Fitting a minibinder to the aromatic loops of a lipocalin-like protein

How do you cover a greasy surface that is surrounded by positive charge? That is the problem posed by our target, a lipocalin/cytosolic fatty-acid binding domain-containing protein from unclassified Elusimicrobiota. Its loops display tryptophans and phenylalanines, which reward close nonpolar contact, alongside lysines, which need water or a polar partner. We approach it with a 75-residue helical minibinder. Every structure and every shift in binding here comes from a computer model judging predicted interfaces, and none is measured.

Target sequence: MKTMFAVFLLSLALNFSYAEMAEMKTVDSVDLNRYLGKWYEIAKYPNWFEKNLTAVTAAYSLRDDGKIKVLNAGRKGSPDGKEKTALGKAWVADKKTNAKLKVQFFWPFSGNYWIIELGSNYEYAVVGEPKRKYLWILGRTPEMNEKLYNELLKRIEKHGYDLNKIEKTFYSRVN

Starting binder: MSFEDFSEKTLIAILARMIGTYGGFDLTDEQEERIKEINKQTSYTEDDLAVVAEILEKNPDGLEGFLELFEDYLR

The two are predicted to dock like this:
Amino acid sequence: MKTMFAVFLLSLALNFSYAEMAEMKTVDSVDLNRYLGKWYEIAKYPNWFEKNLTAVTAAYSLRDDGKIKVLNAGRKGSPDGKEKTALGKAWVADKKTNAKLKVQFFWPFSGNYWIIELGSNYEYAVVGEPKRKYLWILGRTPEMNEKLYNELLKRIEKHGYDLNKIEKTFYSRVN
Amino acid sequence: MSFEDFSEKTLIAILARMIGTYGGFDLTDEQEERIKEINKQTSYTEDDLAVVAEILEKNPDGLEGFLELFEDYLR
Repeated sequence: MKTMFAVFLLSLALNFSYAEMAEMKTVDSVDLNRYLGKWYEIAKYPNWFEKNLTAVTAAYSLRDDGKIKVLNAGRKGSPDGKEKTALGKAWVADKKTNAKLKVQFFWPFSGNYWIIELGSNYEYAVVGEPKRKYLWILGRTPEMNEKLYNELLKRIEKHGYDLNKIEKTFYSRVN
Repeated sequence: MSFEDFSEKTLIAILARMIGTYGGFDLTDEQEERIKEINKQTSYTEDDLAVVAEILEKNPDGLEGFLELFEDYLR
């Protein structure tokens, strides 16, 4: 069992490959205090850690150590499903802009969190990362104006994302 | 650091924490409780390993995601 488990993991690791892409541009500056609070996921690239989640939110607050507390939440299977939460932390990786952060939910891994679009009133955000593996469109409410959403899609495509992969997050049939 | 620098114990601990942290894994109620218990432990039985392996097998996107996280960590 133990030897078979280790061999299984090693065999999967040997199949990774990456294509080099141009470095993604972030927004020029972020006021992190204004970025805090609750965000609703409007849409995303499908990903393994949200596969069975609906009604996904992220709440950001300041920690005593100056890092950001990250509280992700979602509902399993449907918006009426059991709540699942994940607690993590984030910190600024590039203080010139505050637009490139690291997020960690468990040691030793951290992910890149790059703010690539941000409303002037912090009413929406688009988050990506340099390999364009992940993408989130965030709003301060679970609904986003359709014209704004479509404009963001055009900008996201210019960032090098494939619009056909983007999926809207389900909240409820009445909302 | 390489994948081989992690002991099997450490890899199981990381995987169990990943499974318990992310809600994208399709877990039965029994599996969810077992993962919560495993995440309180510092040593693991063969049955604990089997639970973790079974969950990963049924959630191949999660295993692929772990391998991508691990690859990024290796660089």

Each step changes the binder and is compared with the working design, meaning the best one so far.

1. We begin with G24F, in the loop after helix 1. Versus the working design, it is predicted to bind about equally well. Gly24 makes a backbone hydrogen bond with the target's Phe49, whereas the new ring rests against the target's Trp48. The binder shifts, gaining polar contacts with the target's Lys76 while losing a hydrogen bond to its Lys84 and the contact between binder Tyr22 and target Phe105. Gains and losses seem to cancel, and we keep the starting design.

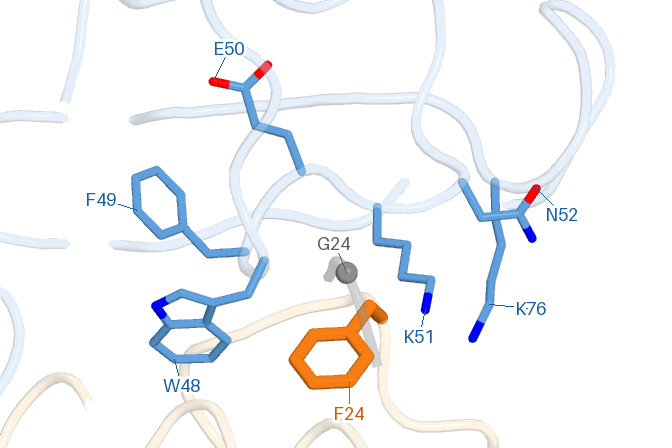
G24F near the target's Trp48, Phe49 and Lys51, with the old side chain in gray, the new one in orange and target residues in blue. These views use one predicted model apiece and draw its polar contacts as dashes; the description keeps to bonds found in a majority of the models.

2. Next comes E8L, in helix 1, which the model classes as affinity-neutral. Glu8 lies against the target's Lys2, and leucine finds no lasting partner. Some other contacts with the target's N-terminal stretch also go, at little apparent cost, so this region probably contributes little. We leave the change behind.

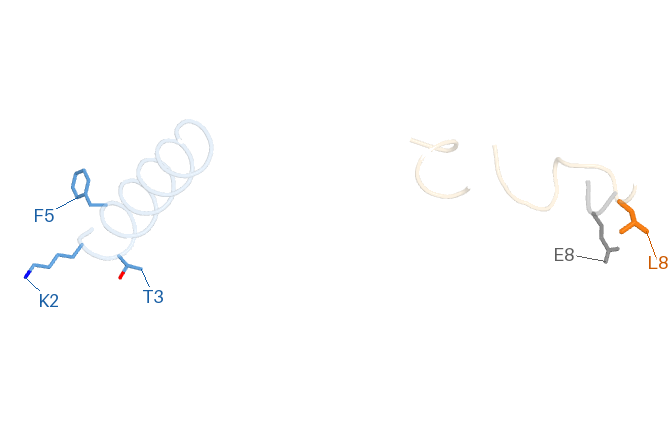
E8L with the target's Lys2, Thr3 and Phe5.

3. With I14F, further along helix 1, predicted engagement with the target fades sharply. Ile14 nestles among the target's Phe106, Trp107, Pro108 and Phe109. With phenylalanine there, the model cannot place the binder reliably, so we have no new contacts to read. A reasonable inference is that this spot fits a compact, branched side chain and has no room for a ring. Isoleucine stays.

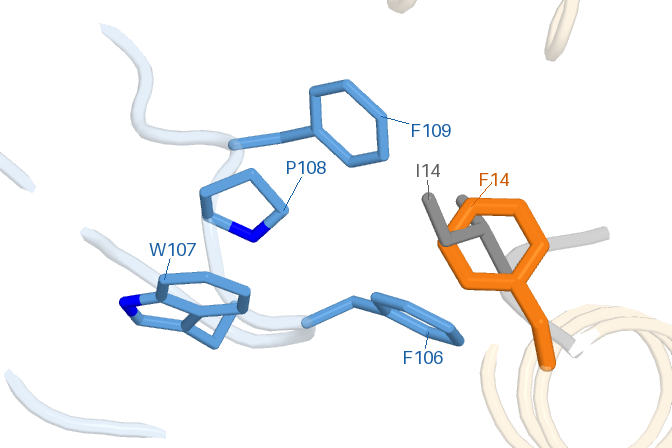
I14F beside the target's Phe106, Trp107, Pro108 and Phe109.

4. Now we pair R17Q, in helix 1, with Y22G, in the following loop. Computed affinity stands above that of the working design. Glutamine keeps arginine's contact with the target's Phe106, while glycine gives up nearly all of tyrosine's contact with the target's Trp48, Phe49, Phe105 and Phe106. The binder repositions, and its Glu32 gains a salt bridge to the target's Lys84. Why would losing a ring help? Perhaps a flexible loop settles better, or shedding a positive charge suits the lysines. We cannot separate the two changes, and both go forward.

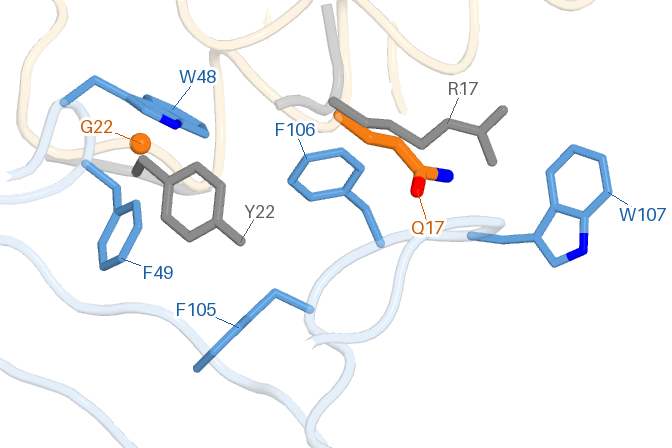
R17Q and Y22G with the target's Trp48, Phe49, Phe105 and Phe106.

5. We move to helix 4 for L69M, whose modelled effect on binding is neutral. Methionine reaches the same target rings as leucine: Trp48, Phe106 and Phe109. A salt bridge from binder Asp72 to target Lys133 disappears without a clear penalty. One nonpolar chain can apparently stand in for another of similar size, and we retain leucine.

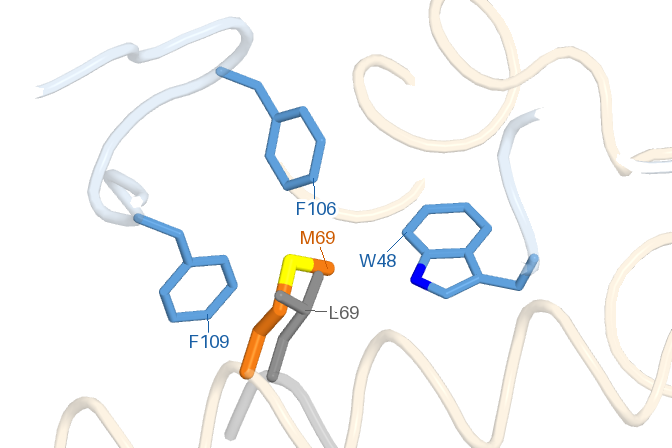
L69M among the target's Trp48, Phe106 and Phe109.

6. Take G65A and L69A together, both in helix 4. This variant is predicted to bind worse than the working design. Ala65 meets the target's Trp48, which glycine only grazes, but Ala69 keeps just Phe109 and lets go of Trp48 and Phe106. Binder Thr21 also loses Phe106, and the Asp72 bridge to target Lys133 breaks. An added methyl group probably cannot make up for the shortened leucine, though neither change is tested alone. We keep neither.

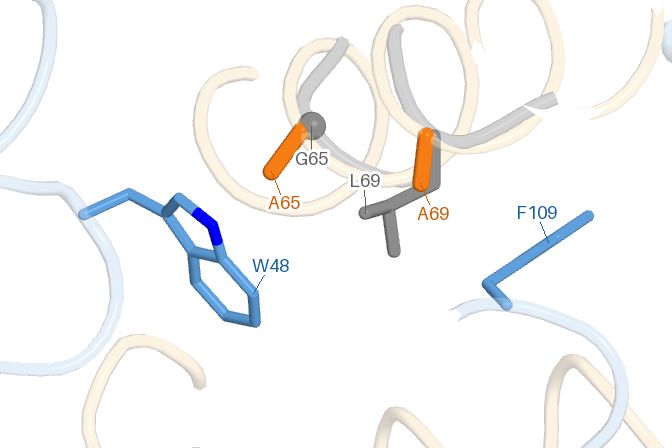
G65A and L69A with the target's Trp48 and Phe109.

7. Then we have F70M, also in helix 4, classed as affinity-enhancing in the prediction. Both side chains touch the target's Phe109, so the local contacts do not explain the gain. Further away, the backbone of binder Gly24 gains a hydrogen bond with target Phe49. Flexible methionine may let the whole binder seat more comfortably than a rigid ring does. Met70 joins the working design.

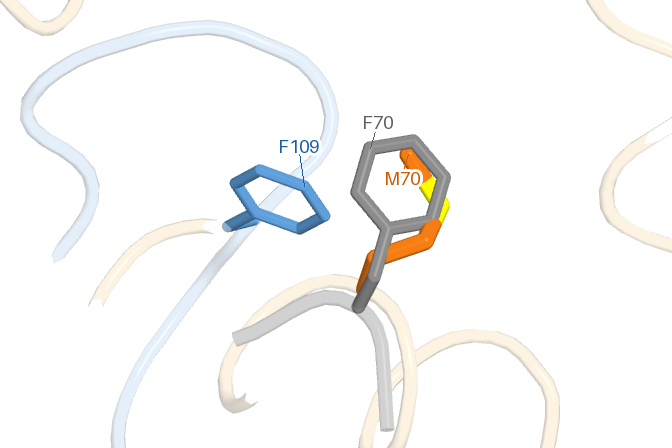
F70M next to the target's Phe109.

8. With D61E, G65S and Y73M, all in helix 4, modelled engagement weakens. Glu61 preserves aspartate's salt bridge to the target's Lys51 but lies less closely against it. Ser65 comes up to the target's Trp48, and Met73 inherits tyrosine's contacts with Pro108 and Phe109. Meanwhile, binder Ile14 loses Phe109, and Gly24 switches its backbone hydrogen bond from target Phe49 to Trp48. The fit appears disturbed, but we cannot single out a cause, and we drop all three.

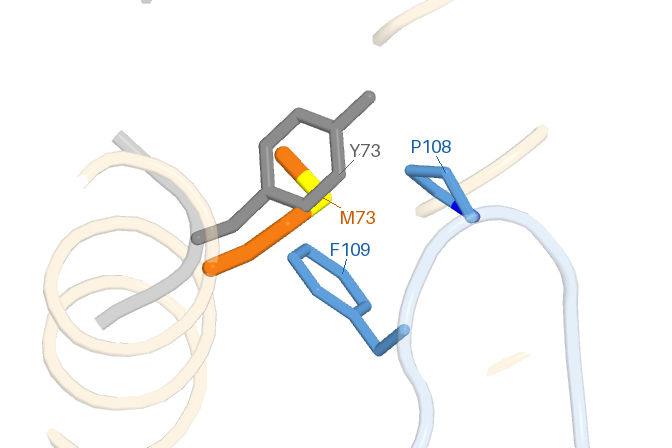
Y73M with the target's Pro108 and Phe109.

9. Consider D61G and M70F in helix 4, with R75F at the binder's tail. Predicted affinity falls below that of the working design. Gly61 forfeits the salt bridge to the target's Lys51. Phe70 still meets target Phe109, but the bond between binder Gly24 and target Phe49 vanishes, mirroring step 7. Phe75 removes a positive charge near the target's Lys131, yet scarcely reaches that residue. Any relief from repulsion is presumably outweighed, and the working design stands.

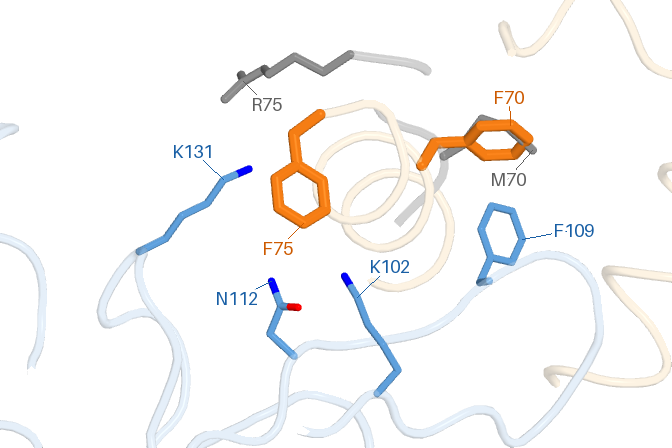
M70F and R75F with the target's Phe109 and Lys131.

10. Here we combine Q17E in helix 1 with L69A and M70Y in helix 4. The computed effect on binding is strongly negative. In the working design, these positions cover the target's Phe106 and Phe109; for the variant, no trustworthy arrangement emerges. A charge beside an aromatic ring, a gap left by leucine and a bulky tyrosine could each contribute. None is carried forward.

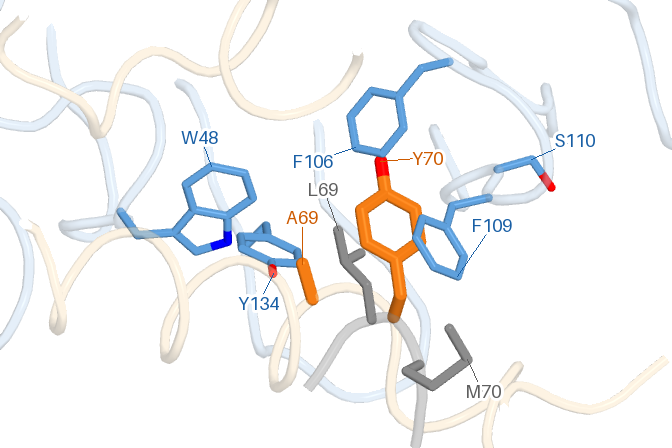
L69A and M70Y near the target's Trp48, Phe106 and Phe109.

11. What about L69F on its own? Versus the working design, it is expected to bind worse. The ring keeps leucine's contacts with the target's Phe106 and Phe109 and adds Trp48, so the contacts alone do not account for the loss. Since methionine is tolerated here, I would infer that the position prefers a medium-sized chain that can adapt to the surrounding rings. Leu69 remains.

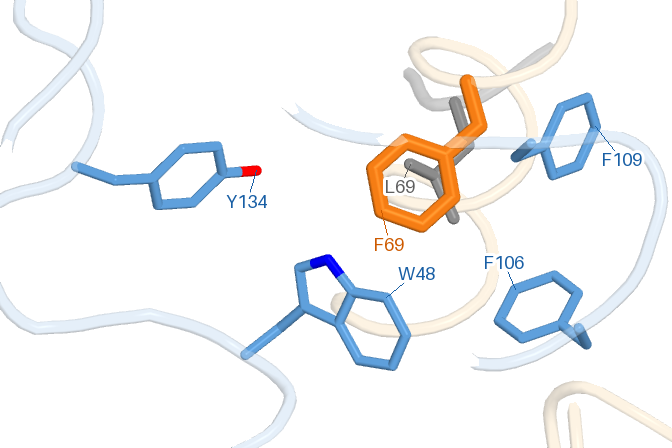
L69F among the target's Trp48, Phe106, Phe109 and Tyr134.

12. Now come T21V and G24F in the loop, with D72E in helix 4. The model classes this set as strongly affinity-enhancing. Valine replaces threonine's hydroxyl with a methyl group, keeps the target's Phe105 and Phe106, and also reaches Ala86. Phe24 trades glycine's backbone hydrogen bond for contact with the target's Trp48, Phe49, Phe105 and Phe106. Glu72 holds the salt bridge to target Lys131 and releases Lys133.

Recall that G24F makes little predicted difference in step 1, where Tyr22 occupies these same rings. Removing that tyrosine may have made room for Phe24, although Val21 and Glu72 could share the credit. We adopt all three.

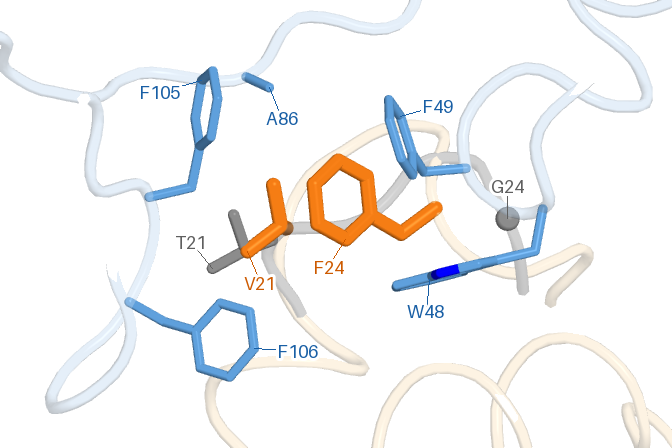
T21V and G24F with the target's Trp48, Phe49, Ala86, Phe105 and Phe106.

13. With Q17R in helix 1, plus G22L and F24G in the loop, predicted engagement drops steeply. Arg17 touches the target's Phe106, as glutamine does. Leu22 reaches the target's Trp48, Phe49 and Phe106 but loses glycine's backbone hydrogen bond with Thr85. Gly24 gives up the aromatic contacts and again bonds to Phe49. As the binder shifts, its Val21 leaves target Ala86 and Phe106, and its Asp26 parts from target Lys76. Bulk at 22 seems a poor substitute for a ring at 24, though the restored arginine may also matter. We discard the set.

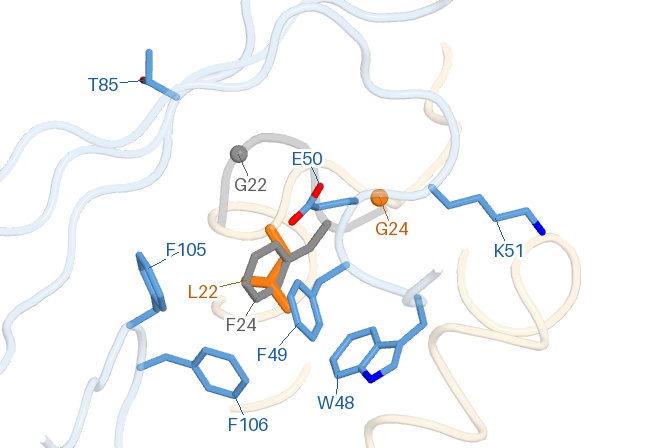
G22L and F24G with the target's Trp48, Phe49, Thr85, Phe105 and Phe106.

14. We try Y73R alone, in helix 4, and computed affinity stands far below that of the working design. Arginine still lies against the target's Pro108 and Phe109, but binder Phe24 loses target Phe106. Tyrosine's flat ring probably suits this nonpolar surface better than a long, charged chain, particularly with the target's lysines nearby. We keep Tyr73.

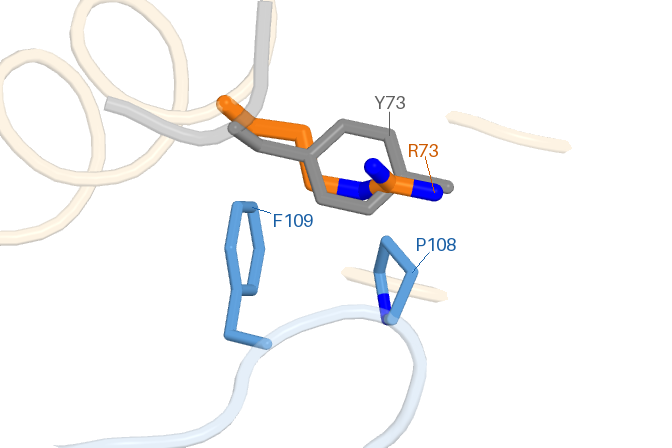
Y73R against the target's Pro108 and Phe109.

15. We combine F24G in the loop with L69A and Y73R in helix 4, and the predicted effect is strongly negative. The original side chains together span the target's aromatic surface, from Trp48 to Phe109. Without them, the model finds no dependable way to seat the binder. Y73R is already costly alone, so we cannot say what the other two add. The working design is unchanged.

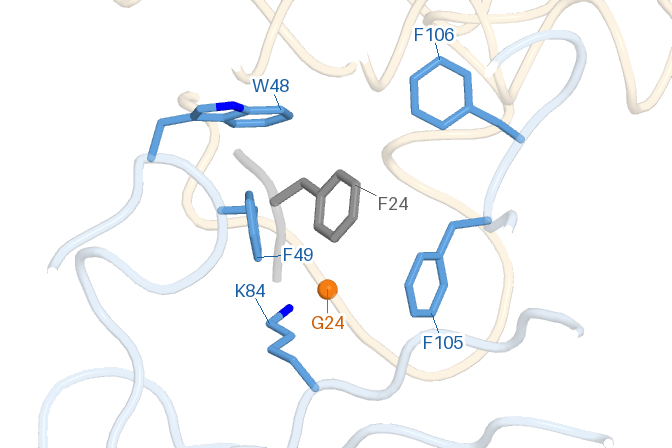
F24G with the target's Trp48, Phe49, Phe105 and Phe106.

The best design overall is the one from step 12, carrying R17Q, T21V, Y22G, G24F, F70M and D72E. Its interface is modelled with confidence, and it is predicted to bind far better than the starting design.

Final binder: MSFEDFSEKTLIAILAQMIGVGGFFDLTDEQEERIKEINKQTSYTEDDLAVVAEILEKNPDGLEGFLELMEEYLR

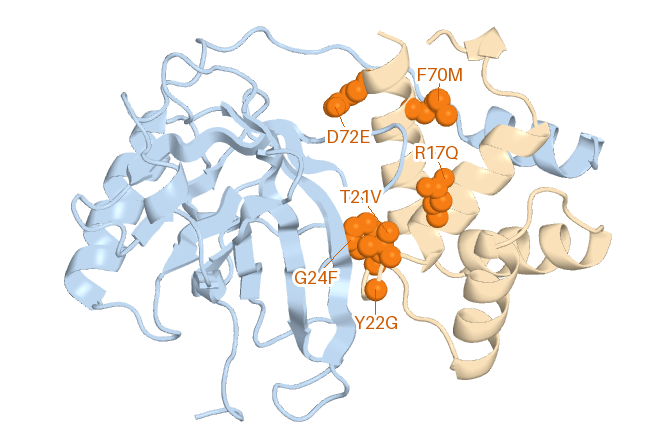
The whole final complex, with the target in pale blue, the binder in pale orange and side chains that differ from the start as orange spheres.

So what does this target want? The predictions favor a closely fitted nonpolar cover for its Trp48, Phe49 and the loop from Phe105 to Phe109. On the binder's first helix, that means compact Ile14, with Met18 and uncharged Gln17 alongside. In the binder's loop, they favor the combination of nonpolar Val21, a glycine at 22 whose backbone pairs with target Thr85, and an aromatic ring at 24. Helix 4 completes the cover with Phe66, leucine or methionine at 69, methionine at 70 and tyrosine at 73.

Around the edge, the favored design meets the target's Lys51, Lys76, Lys82, Lys84, Lys131 and Lys133 with acidic side chains, although no step isolates the value of any one bridge. The predictions argue against phenylalanine at binder positions 14, 69 and 70, against arginine at 73 and, less directly, against alanine at 69. Even on so aromatic a surface, a ring appears to help only where there is room for it.